Target, a peptidase M23 domain-containing protein: MRWFAVLVLVGAMLSAPARADDGRLDWPLRPRPAVLRVFDAPSPDWLPGHRGVDLAGAAGQPVVAAAAGTVAFAGPVGGRPVVSVAHPGGLRTSYEPVRASVRAGTLVAAGGLLGELMAGHPGCGATACLHWGAMWGPSSRAAYVDPLGLLASTPVRLKPLHE

Starting nanobody, numbered sequentially along the chain: EVQLVESGGGLVQPGGSLTLSCAASGFTVSKNKMAWYRQAPGKKRELVAGIDIDGNTKYMDSVKGRFTISRDNAKNSVYLQMNSLRAEDTAVYYCAAAVEVGAILRDYWGQGTLVTVSS

Computed backbone of the complex, before any changes:
């Protein structure tokens, strides 16, 4: 009885790590886009940098939620249309420039439509670029992270090439 | 709507002091990270000093012990006290804030104020 309780505790501890697809993101553009500008938010976070990645796309292309969540914001910010999604566990993702087809409070599934990609992202080297951000914590304390590091397809170990 | 206005730059002799001021509008200074940057001719813009919402401060190595960042929440302003100024401190100084608008963080910059350290 007592040694079984110890095994149950060890089993619970071993199951505590998130599974490979738990809390992970999918690409917000389909098919998988080229990355035109990488995440570059050096420490400390007051340095000039890039708080997300720029993904190649086309104007009018569907933009989809990278994970299930609730739309936190959809509308213009400084004249640029933005969508933000709050995910379980405190992660938020942001998508700009996106003409939203959803509004704040909308529940979305992973792959759920958020809206259309717009042209006009500064420094875009493609027909249109999606700026895709990921961040932890509340607004005033937001900590931005590289969304590529949260992709469900990002292995803990290097994997063979997929089709 | 978000504006940052620097003042207090000027010509000063080596070893002298200046106080830079940054008046903020469109957001609350105490609720956001605030920083001073500088850019010397032909150089990249670099962080000089920062203050976070908890009041923790950070400084670039070359200014530690000489410069002090502070804020006045009643005036919604941030200051940079610069002491023991050196020729290499000559630059345009910018007030900067990272302000969340519409659930995304954007950087805002003032117009800059010139500090010249010269005998």
């Amino acid at each position: 009885m007592r040694w079984f309780a110890v095994l149950v505790l060890v089993g619970a501890m071993l199951s505590a790590p998130a599974r490979a697809d738990d809390g992970r993101l999918d690409w917000p553009l389909r098919p998988r886009p080229a990355v035109l500008r990488v995440f570059d938010a050096p420490s400390p976070d007051w340095l000039p940098g890039h708080r997300g990645v720029d993904l190649a796309g086309a104007a009018g292309q569907p933009v989809v939620a990278a994970a299930a969540g609730t739309v936190a914001f959809a509308g213009p910010v400084g004249g640029r249309p933005v969508v933000s999604v709050a995910h379980p566990g405190g992660l938020r993702t942001s998508y700009e420039p996106v003409r939203a087809s959803v509004r704040a409070g909308t529940l979305v599934a992973a792959g759920g439509l958020l809206g259309e990609l717009m042209a006009g992202h500064p420094g875009c080297g493609a027909t249109a670029c999606l700026h895709w951000g990921a961040m932890w914590g509340p607004s005033s304390r937001a900590a931005y992270v590289d969304p590529l590091g949260l992709l469900a397809s990002t292995p803990v170990r290097l994997k063979p090439l997929h089709e | 709507e978000v504006q940052l206005v620097e003042s207090g730059g000027g010509l000063v002799q080596p070893g002298g002091s200046l106080t830079l001021s940054c008046a903020a509008s469109g957001f609350t200074v105490s609720k956001n990270k605030m920083a001073w940057y500088r850019q010397a001719p032909g150089k990249k813009r670099e962080l000089v000093a920062g203050i976070d919402i908890d009041g923790n401060t950070k400084y670039m190595d070359s200014v530690k012990g000489r410069f002090t960042i502070s804020r006045d929440n009643a005036k919604n302003s941030v200051y940079l006290q610069m002491n023991s100024l050196r020729a290499e401190d000559t630059a345009v100084y910018y007030c900067a804030a990272a302000v969340e608008v519409g659930a995304i963080l954007r950087d805002y910059w003032g117009q800059g104020t010139l500090v010249t350290v010269s005998s």

All structures and binding effects here are model predictions, so experiments might show something different.

## Step 1: Asp52Ala

Binder Asp52, in CDR2, only grazes target Trp46. The Asp52Ala variant is predicted to bind more weakly than the starting design and is dropped. It has no reliable modelled placement, and such a light original contact does not explain the loss.

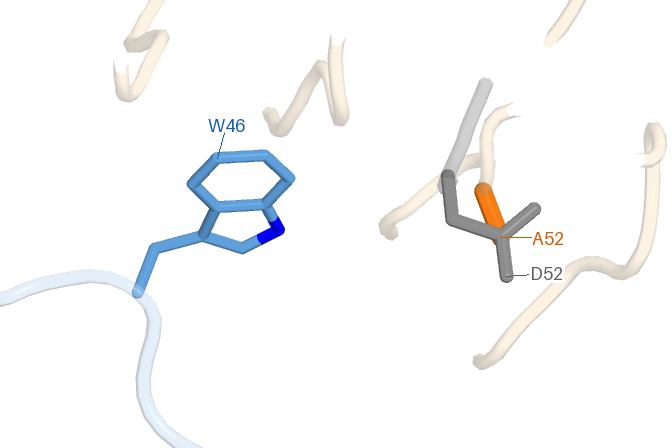
Asp52Ala beside target Trp46, with the old side chain in gray, the new one in orange and the target in blue. Only one of the repeated predictions is pictured each time, with dashes for its possible hydrogen bonds; a bond that most other predictions lack is treated as absent in the text.

## Step 2: Ala35Trp/Val101Leu

Ala35 in CDR1 brushes target Trp46, while Val101 in CDR3 rests against target Val77. Applied to the starting design, Ala35Trp/Val101Leu disfavors predicted binding. The complex becomes uncertain. An indole at position 35 may crowd Trp46, though either mutation could be responsible.

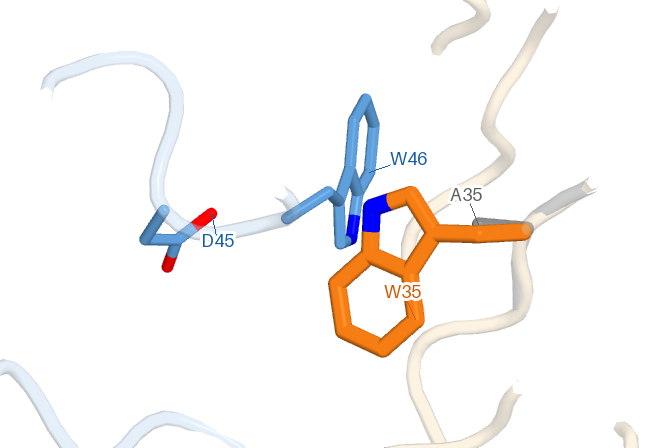
Ala35Trp, laid onto the earlier design's pose, near target Asp45 and Trp46.

## Step 3: Ala103Gly/Asp107His

In CDR3, the Ala103 backbone hydrogen-bonds to target Arg92, and Asp107 forms a salt bridge with target Arg51. For the Ala103Gly/Asp107His variant, predicted affinity rises relative to the start, and both mutations are carried forward.

The Gly103 backbone now bonds to target Tyr144. His107 gives up the salt bridge, but bonds to the backbone of target Trp46 and lies against target Leu47 and Pro48. Binder Val101 and Ile104 gain contacts with target Phe73 and Glu96, respectively, while binder Tyr37 loses its bond to the target Leu47 backbone. CDR3 probably settles more closely onto the surface.

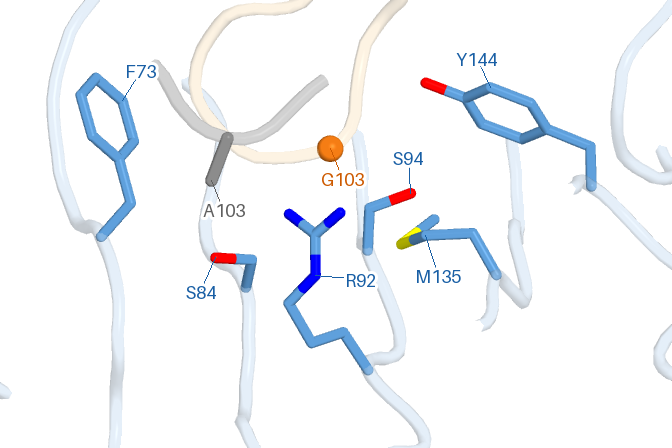
Ala103Gly among target Phe73, Arg92 and Tyr144.

## Step 4: Gly103Thr/Leu105Ile

Binder Gly103 makes a backbone hydrogen bond to target Tyr144, and nearby Leu105 leans on target Arg51 and Tyr144. Compared with the best design so far, Gly103Thr/Leu105Ile is predicted to bind far more weakly. No dependable pose emerges. Both new side chains branch close to the backbone, which may distort this stretch of CDR3.

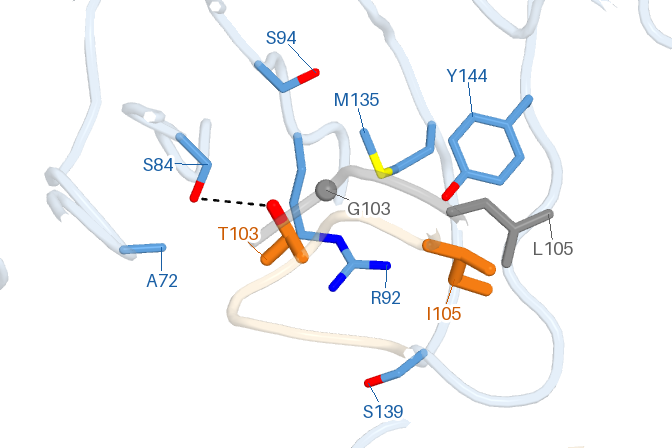
Gly103Thr/Leu105Ile near target Arg92, Met135 and Tyr144.

## Step 5: Gly50Ala/Gly102Leu

Gly50 in CDR2 skims target Trp46, and Gly102 in CDR3 lightly contacts target Phe73, Val82, Ser84 and Ser94. Applied to the best design so far, Gly50Ala/Gly102Leu strongly disfavors predicted binding. The variant cannot be placed reliably. One or both glycines may sit where a side chain has little room.

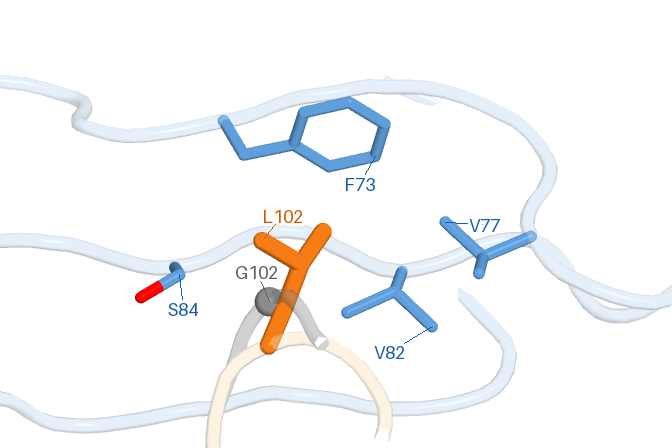
Gly102Leu among target Phe73, Val77, Val82 and Ser84.

## Step 6: Gly50Tyr/Asp54Asn

In CDR2, Gly50 lies at the edge of target Trp46, and Asp54 pairs with target Arg141. For Gly50Tyr/Asp54Asn, predicted affinity falls far below that of the best design so far. The new contacts are uncertain. Tyrosine may intrude on the space for Trp46, and neutral asparagine cannot keep a salt bridge.

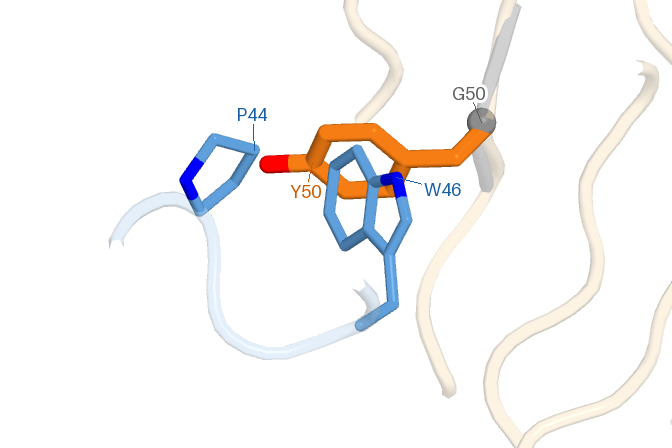
Gly50Tyr, laid onto the earlier design's pose, near target Pro44 and Trp46.

## Step 7: Lys31Tyr/Glu100Val

Lys31 in CDR1 just reaches target Ser140. Glu100 in CDR3 forms a salt bridge with target Arg92 and a hydrogen bond with target Ser139. The Lys31Tyr/Glu100Val variant is expected to bind much more weakly than the best design so far. Its pose is unresolved. Valine can make neither polar interaction, a plausible cause, although the tyrosine may also contribute.

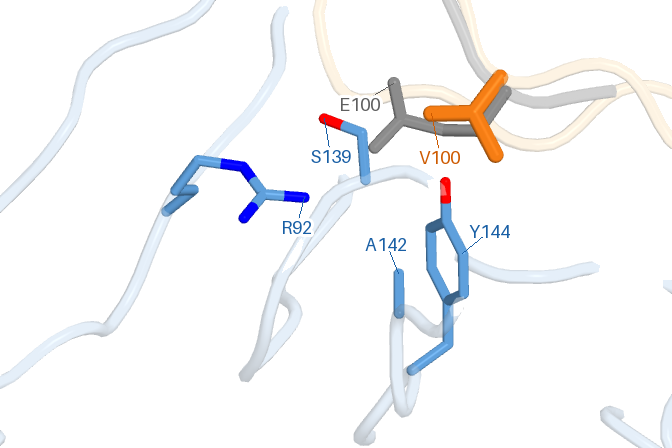
Glu100Val near target Arg92, Ser139 and Tyr144.

## Step 8: Gly103Leu

Binder Gly103 meets target Tyr144 through its backbone. Applied alone to the best design so far, Gly103Leu heavily disfavors computed binding, and no convincing complex results. Since alanine and glycine both allow a bound pose, leucine is probably too large for this spot.

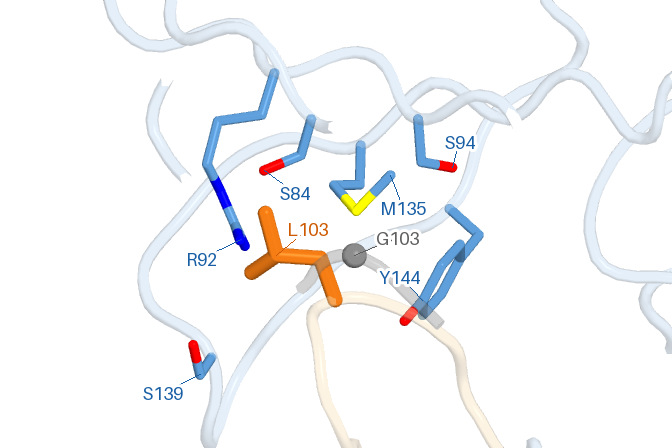
Gly103Leu among target Ser84, Arg92, Met135 and Tyr144.

## Step 9: Ile53Val/Val101Ile

Ile53 in CDR2 contacts target Ser140 and Arg141, and Val101 in CDR3 covers target Phe73 and Val77. For Ile53Val/Val101Ile, predicted affinity stays about level with the best design so far, and the pair is not kept.

Val53 retains only the Arg141 contact, Ile101 keeps both hydrophobic partners, and binder Asp52 now presses against target Trp46. Both sites seem to tolerate a difference of one carbon, though opposing effects could also cancel.

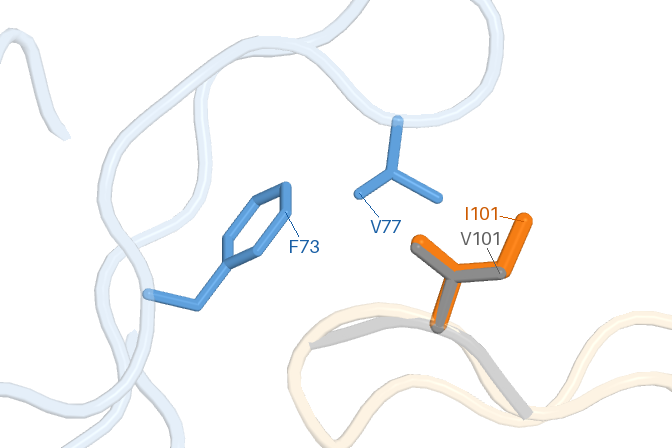
Val101Ile beside target Phe73 and Val77.

## Step 10: Lys31Gln/Asp54Glu

Binder Lys31 makes marginal contact with target Ser140, while binder Asp54 holds the salt bridge to target Arg141. Against the best design so far, Lys31Gln/Asp54Glu is predicted to bind more weakly.

Gln31 remains peripheral, Glu54 hardly reaches Arg141, and binder Tyr37 loses contact with target Leu47. Glutamate preserves the charge, so its extra length may be what spoils the pairing.

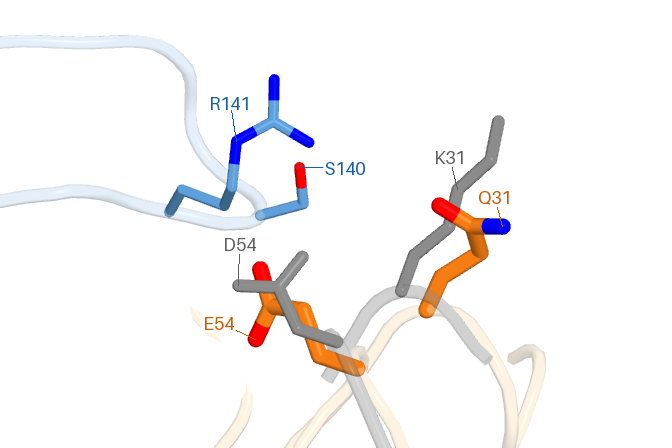
Lys31Gln/Asp54Glu near target Ser140 and Arg141.

## Step 11: Ile104Leu/His107Met

In CDR3, Ile104 nestles against target Val77, Val82 and Glu96. His107 bonds to the target Trp46 backbone and touches target Leu47 and Pro48. Applied to the best design so far, Ile104Leu/His107Met strongly disfavors predicted binding, leaving the pose in doubt. Methionine cannot donate histidine's hydrogen bond, and leucine's different branching may fit less well.

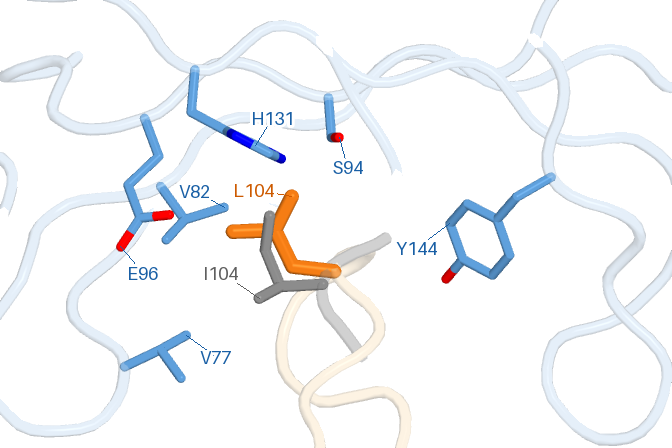
Ile104Leu among target Val77, Val82 and Glu96.

## Step 12: His107Asp

His107Asp restores the starting residue where the binder's histidine meets target Trp46, Leu47 and Pro48. For this variant, predicted affinity falls sharply relative to the best design so far.

No trustworthy pose shows the old salt bridge to target Arg51 returning. This single mutation indicates that histidine matters once Gly103 is present, probably because its ring offers both packing and a hydrogen bond.

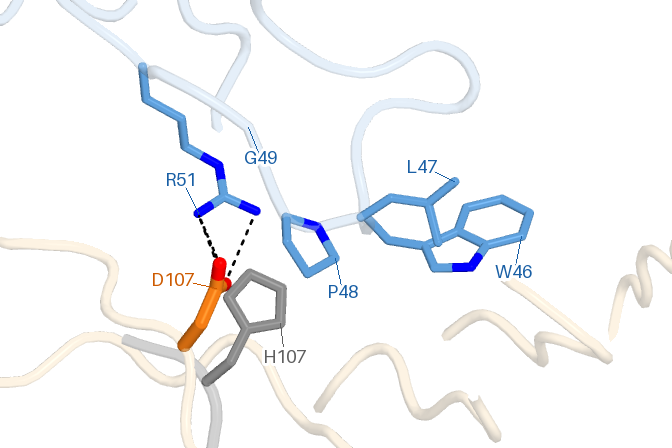
His107Asp near target Trp46, Leu47, Pro48 and Arg51.

## Step 13: Ala98Leu

Ala98, at the base of CDR3, has no consistent contact with the target. The Ala98Leu variant is predicted to bind far more tightly than the best design so far and is carried forward.

Leu98 reaches target Trp46. Binder Asp52 also closes on Trp46 and binder Arg106 meets target Gly78, while His107 loses contact with target Leu47. The longer hydrophobic side chain likely fills a gap beside the indole and shields it from water.

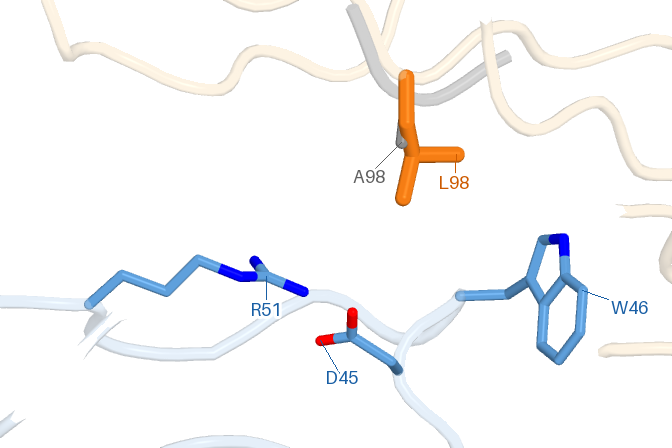
Ala98Leu beside target Asp45, Trp46 and Arg51.

## Step 14: Lys33Met/Leu105Arg

Lys33 in CDR1 lies along target Asp45 and Trp46, forming a salt bridge with the aspartate. Leu105 in CDR3 contacts target Arg51 and Tyr144. Applied to the best design so far, Lys33Met/Leu105Arg greatly disfavors modelled binding.

Met33 keeps only the Trp46 contact. Arg105 retains leucine's partners, pairs with Asp45 and bonds to the target Ala142 backbone, but brings a positive charge close to Arg51. Binder Glu100 gains a bond to Tyr144, while the losses include the backbone bond from binder Met34 to Trp46. Charge repulsion and a looser hold on Trp46 may outweigh the gains.

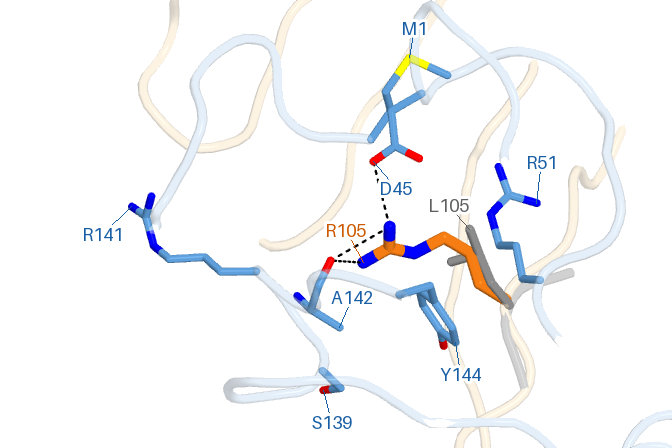
Leu105Arg among target Asp45, Arg51, Ala142 and Tyr144.

## Step 15: Gly50Ser

Binder Gly50 makes only glancing contact with target Trp46. For Gly50Ser, predicted affinity falls relative to the best design so far.

Binder Tyr37 and His107 gain packing against Trp46, but binder Met34 and Tyr37 lose their hydrogen bonds to it, and binder Leu47 parts from target Leu47. Even a small side chain appears to shift the tryptophan, consistent with the earlier variants containing alanine or tyrosine here.

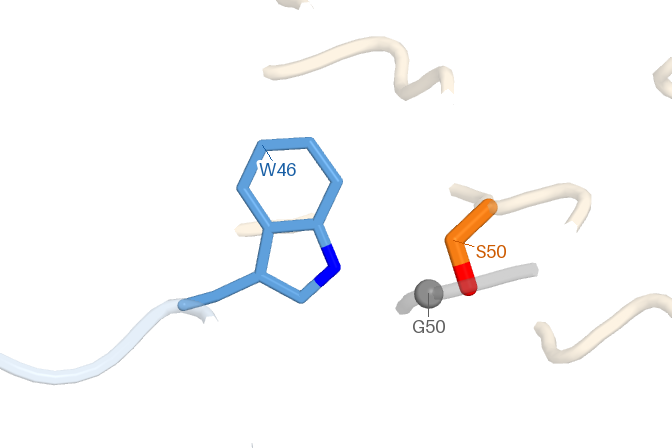
Gly50Ser beside target Trp46.

## Step 16: Lys58Ser/Ile104Val

Lys58 in CDR2 flanks target Trp46, and Ile104 in CDR3 touches target Val77, Val82 and Glu96. The Lys58Ser/Ile104Val variant is predicted to bind far more weakly than the best design so far.

Ser58 still meets Trp46, but Val104 no longer reaches Val77. Binder Ala35 and Arg106 lose contact with target Trp46 and Gly78, respectively, although Gly103 gains a backbone bond to target Ser94. Shortening both side chains probably leaves the interface underpacked.

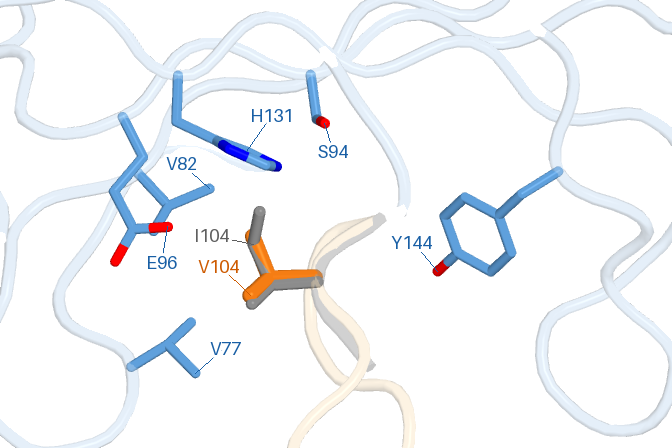
Ile104Val among target Val77, Val82, Ser94 and Glu96.

## Step 17: Ile53Val/Lys58Tyr

In CDR2, Ile53 rests on target Ser140 and Arg141, and Lys58 on target Trp46. Applied to the best design so far, Ile53Val/Lys58Tyr favors predicted binding, and both mutations are kept.

Val53 contacts only Arg141, while Tyr58 spans target Pro44 and Trp46. An aromatic ring suits both proline and indole surfaces and may explain the gain, but neither mutation is tested alone.

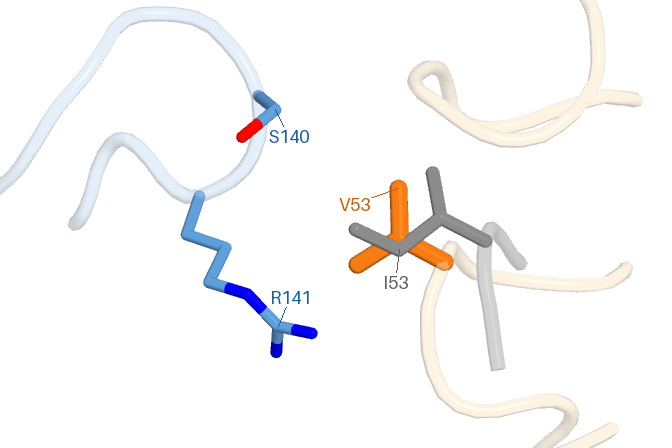
Ile53Val beside target Ser140 and Arg141.

## Step 18: Glu100Gln/His107Met

Binder Glu100 engages target Arg92 and Ser139, while binder His107 bonds to the target Trp46 backbone and touches target Pro48. For Glu100Gln/His107Met, predicted affinity falls steeply relative to the best design so far. The bound arrangement is uncertain. Losing the charge at position 100, the hydrogen-bond donor at 107, or both is the likely cause.

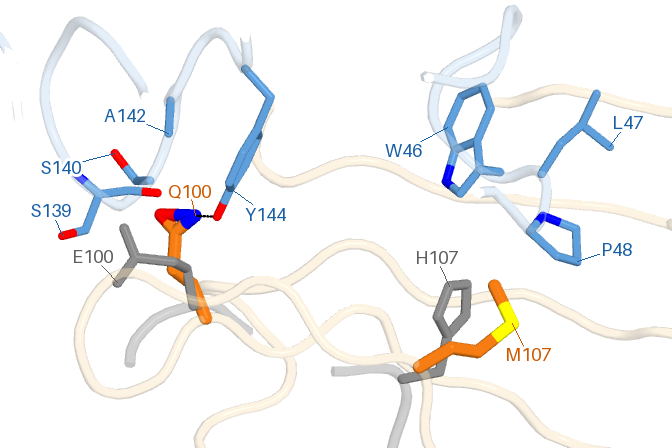
Glu100Gln/His107Met near target Trp46, Pro48, Ser139 and Tyr144.

## The overall best design

The best design comes from step 17 and carries Ile53Val/Lys58Tyr/Ala98Leu/Ala103Gly/Asp107His. It is predicted to bind far better than the start, with a confidently modelled interface.

Its sequence: EVQLVESGGGLVQPGGSLTLSCAASGFTVSKNKMAWYRQAPGKKRELVAGIDVDGNTYYMDSVKGRFTISRDNAKNSVYLQMNSLRAEDTAVYYCAALVEVGGILRHYWGQGTLVTVSS

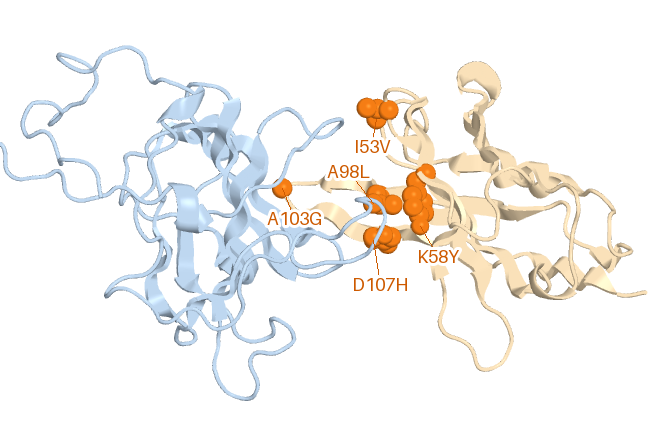
The whole final complex, with the target in pale blue, the binder in pale orange and the side chains that differ from the start as orange spheres.

## What this target wants from a binder

The predictions favor a snug enclosure for target Trp46. Binder Lys33, Ala35, Leu47, Asp52, Tyr58 and Leu98 line it, with hydrogen bonds from Tyr37, His107 and the backbones of Met34 and Ile51. Single mutations support a hydrophobic side chain with leucine's reach at 98, histidine at 107, aspartate at 52 and glycine at 50.

Along CDR3, they favor aliphatic residues at 101 and 104 over target Phe73, Val77 and Val82, and leucine at 105 against target Arg51 and Tyr144, with positions 102 and 103 kept small. Three salt bridges complete the interface: binder Lys33 to target Asp45, binder Asp54 to target Arg141, and binder Glu100 to target Arg92.

The predictions argue against added bulk at binder positions 50 and 103. With less certainty, because the mutations come in pairs, they also disfavor bulk at 35 and 102, shorter side chains at 58 and 104, disrupting those salt bridges, and placing a positive charge beside target Arg51.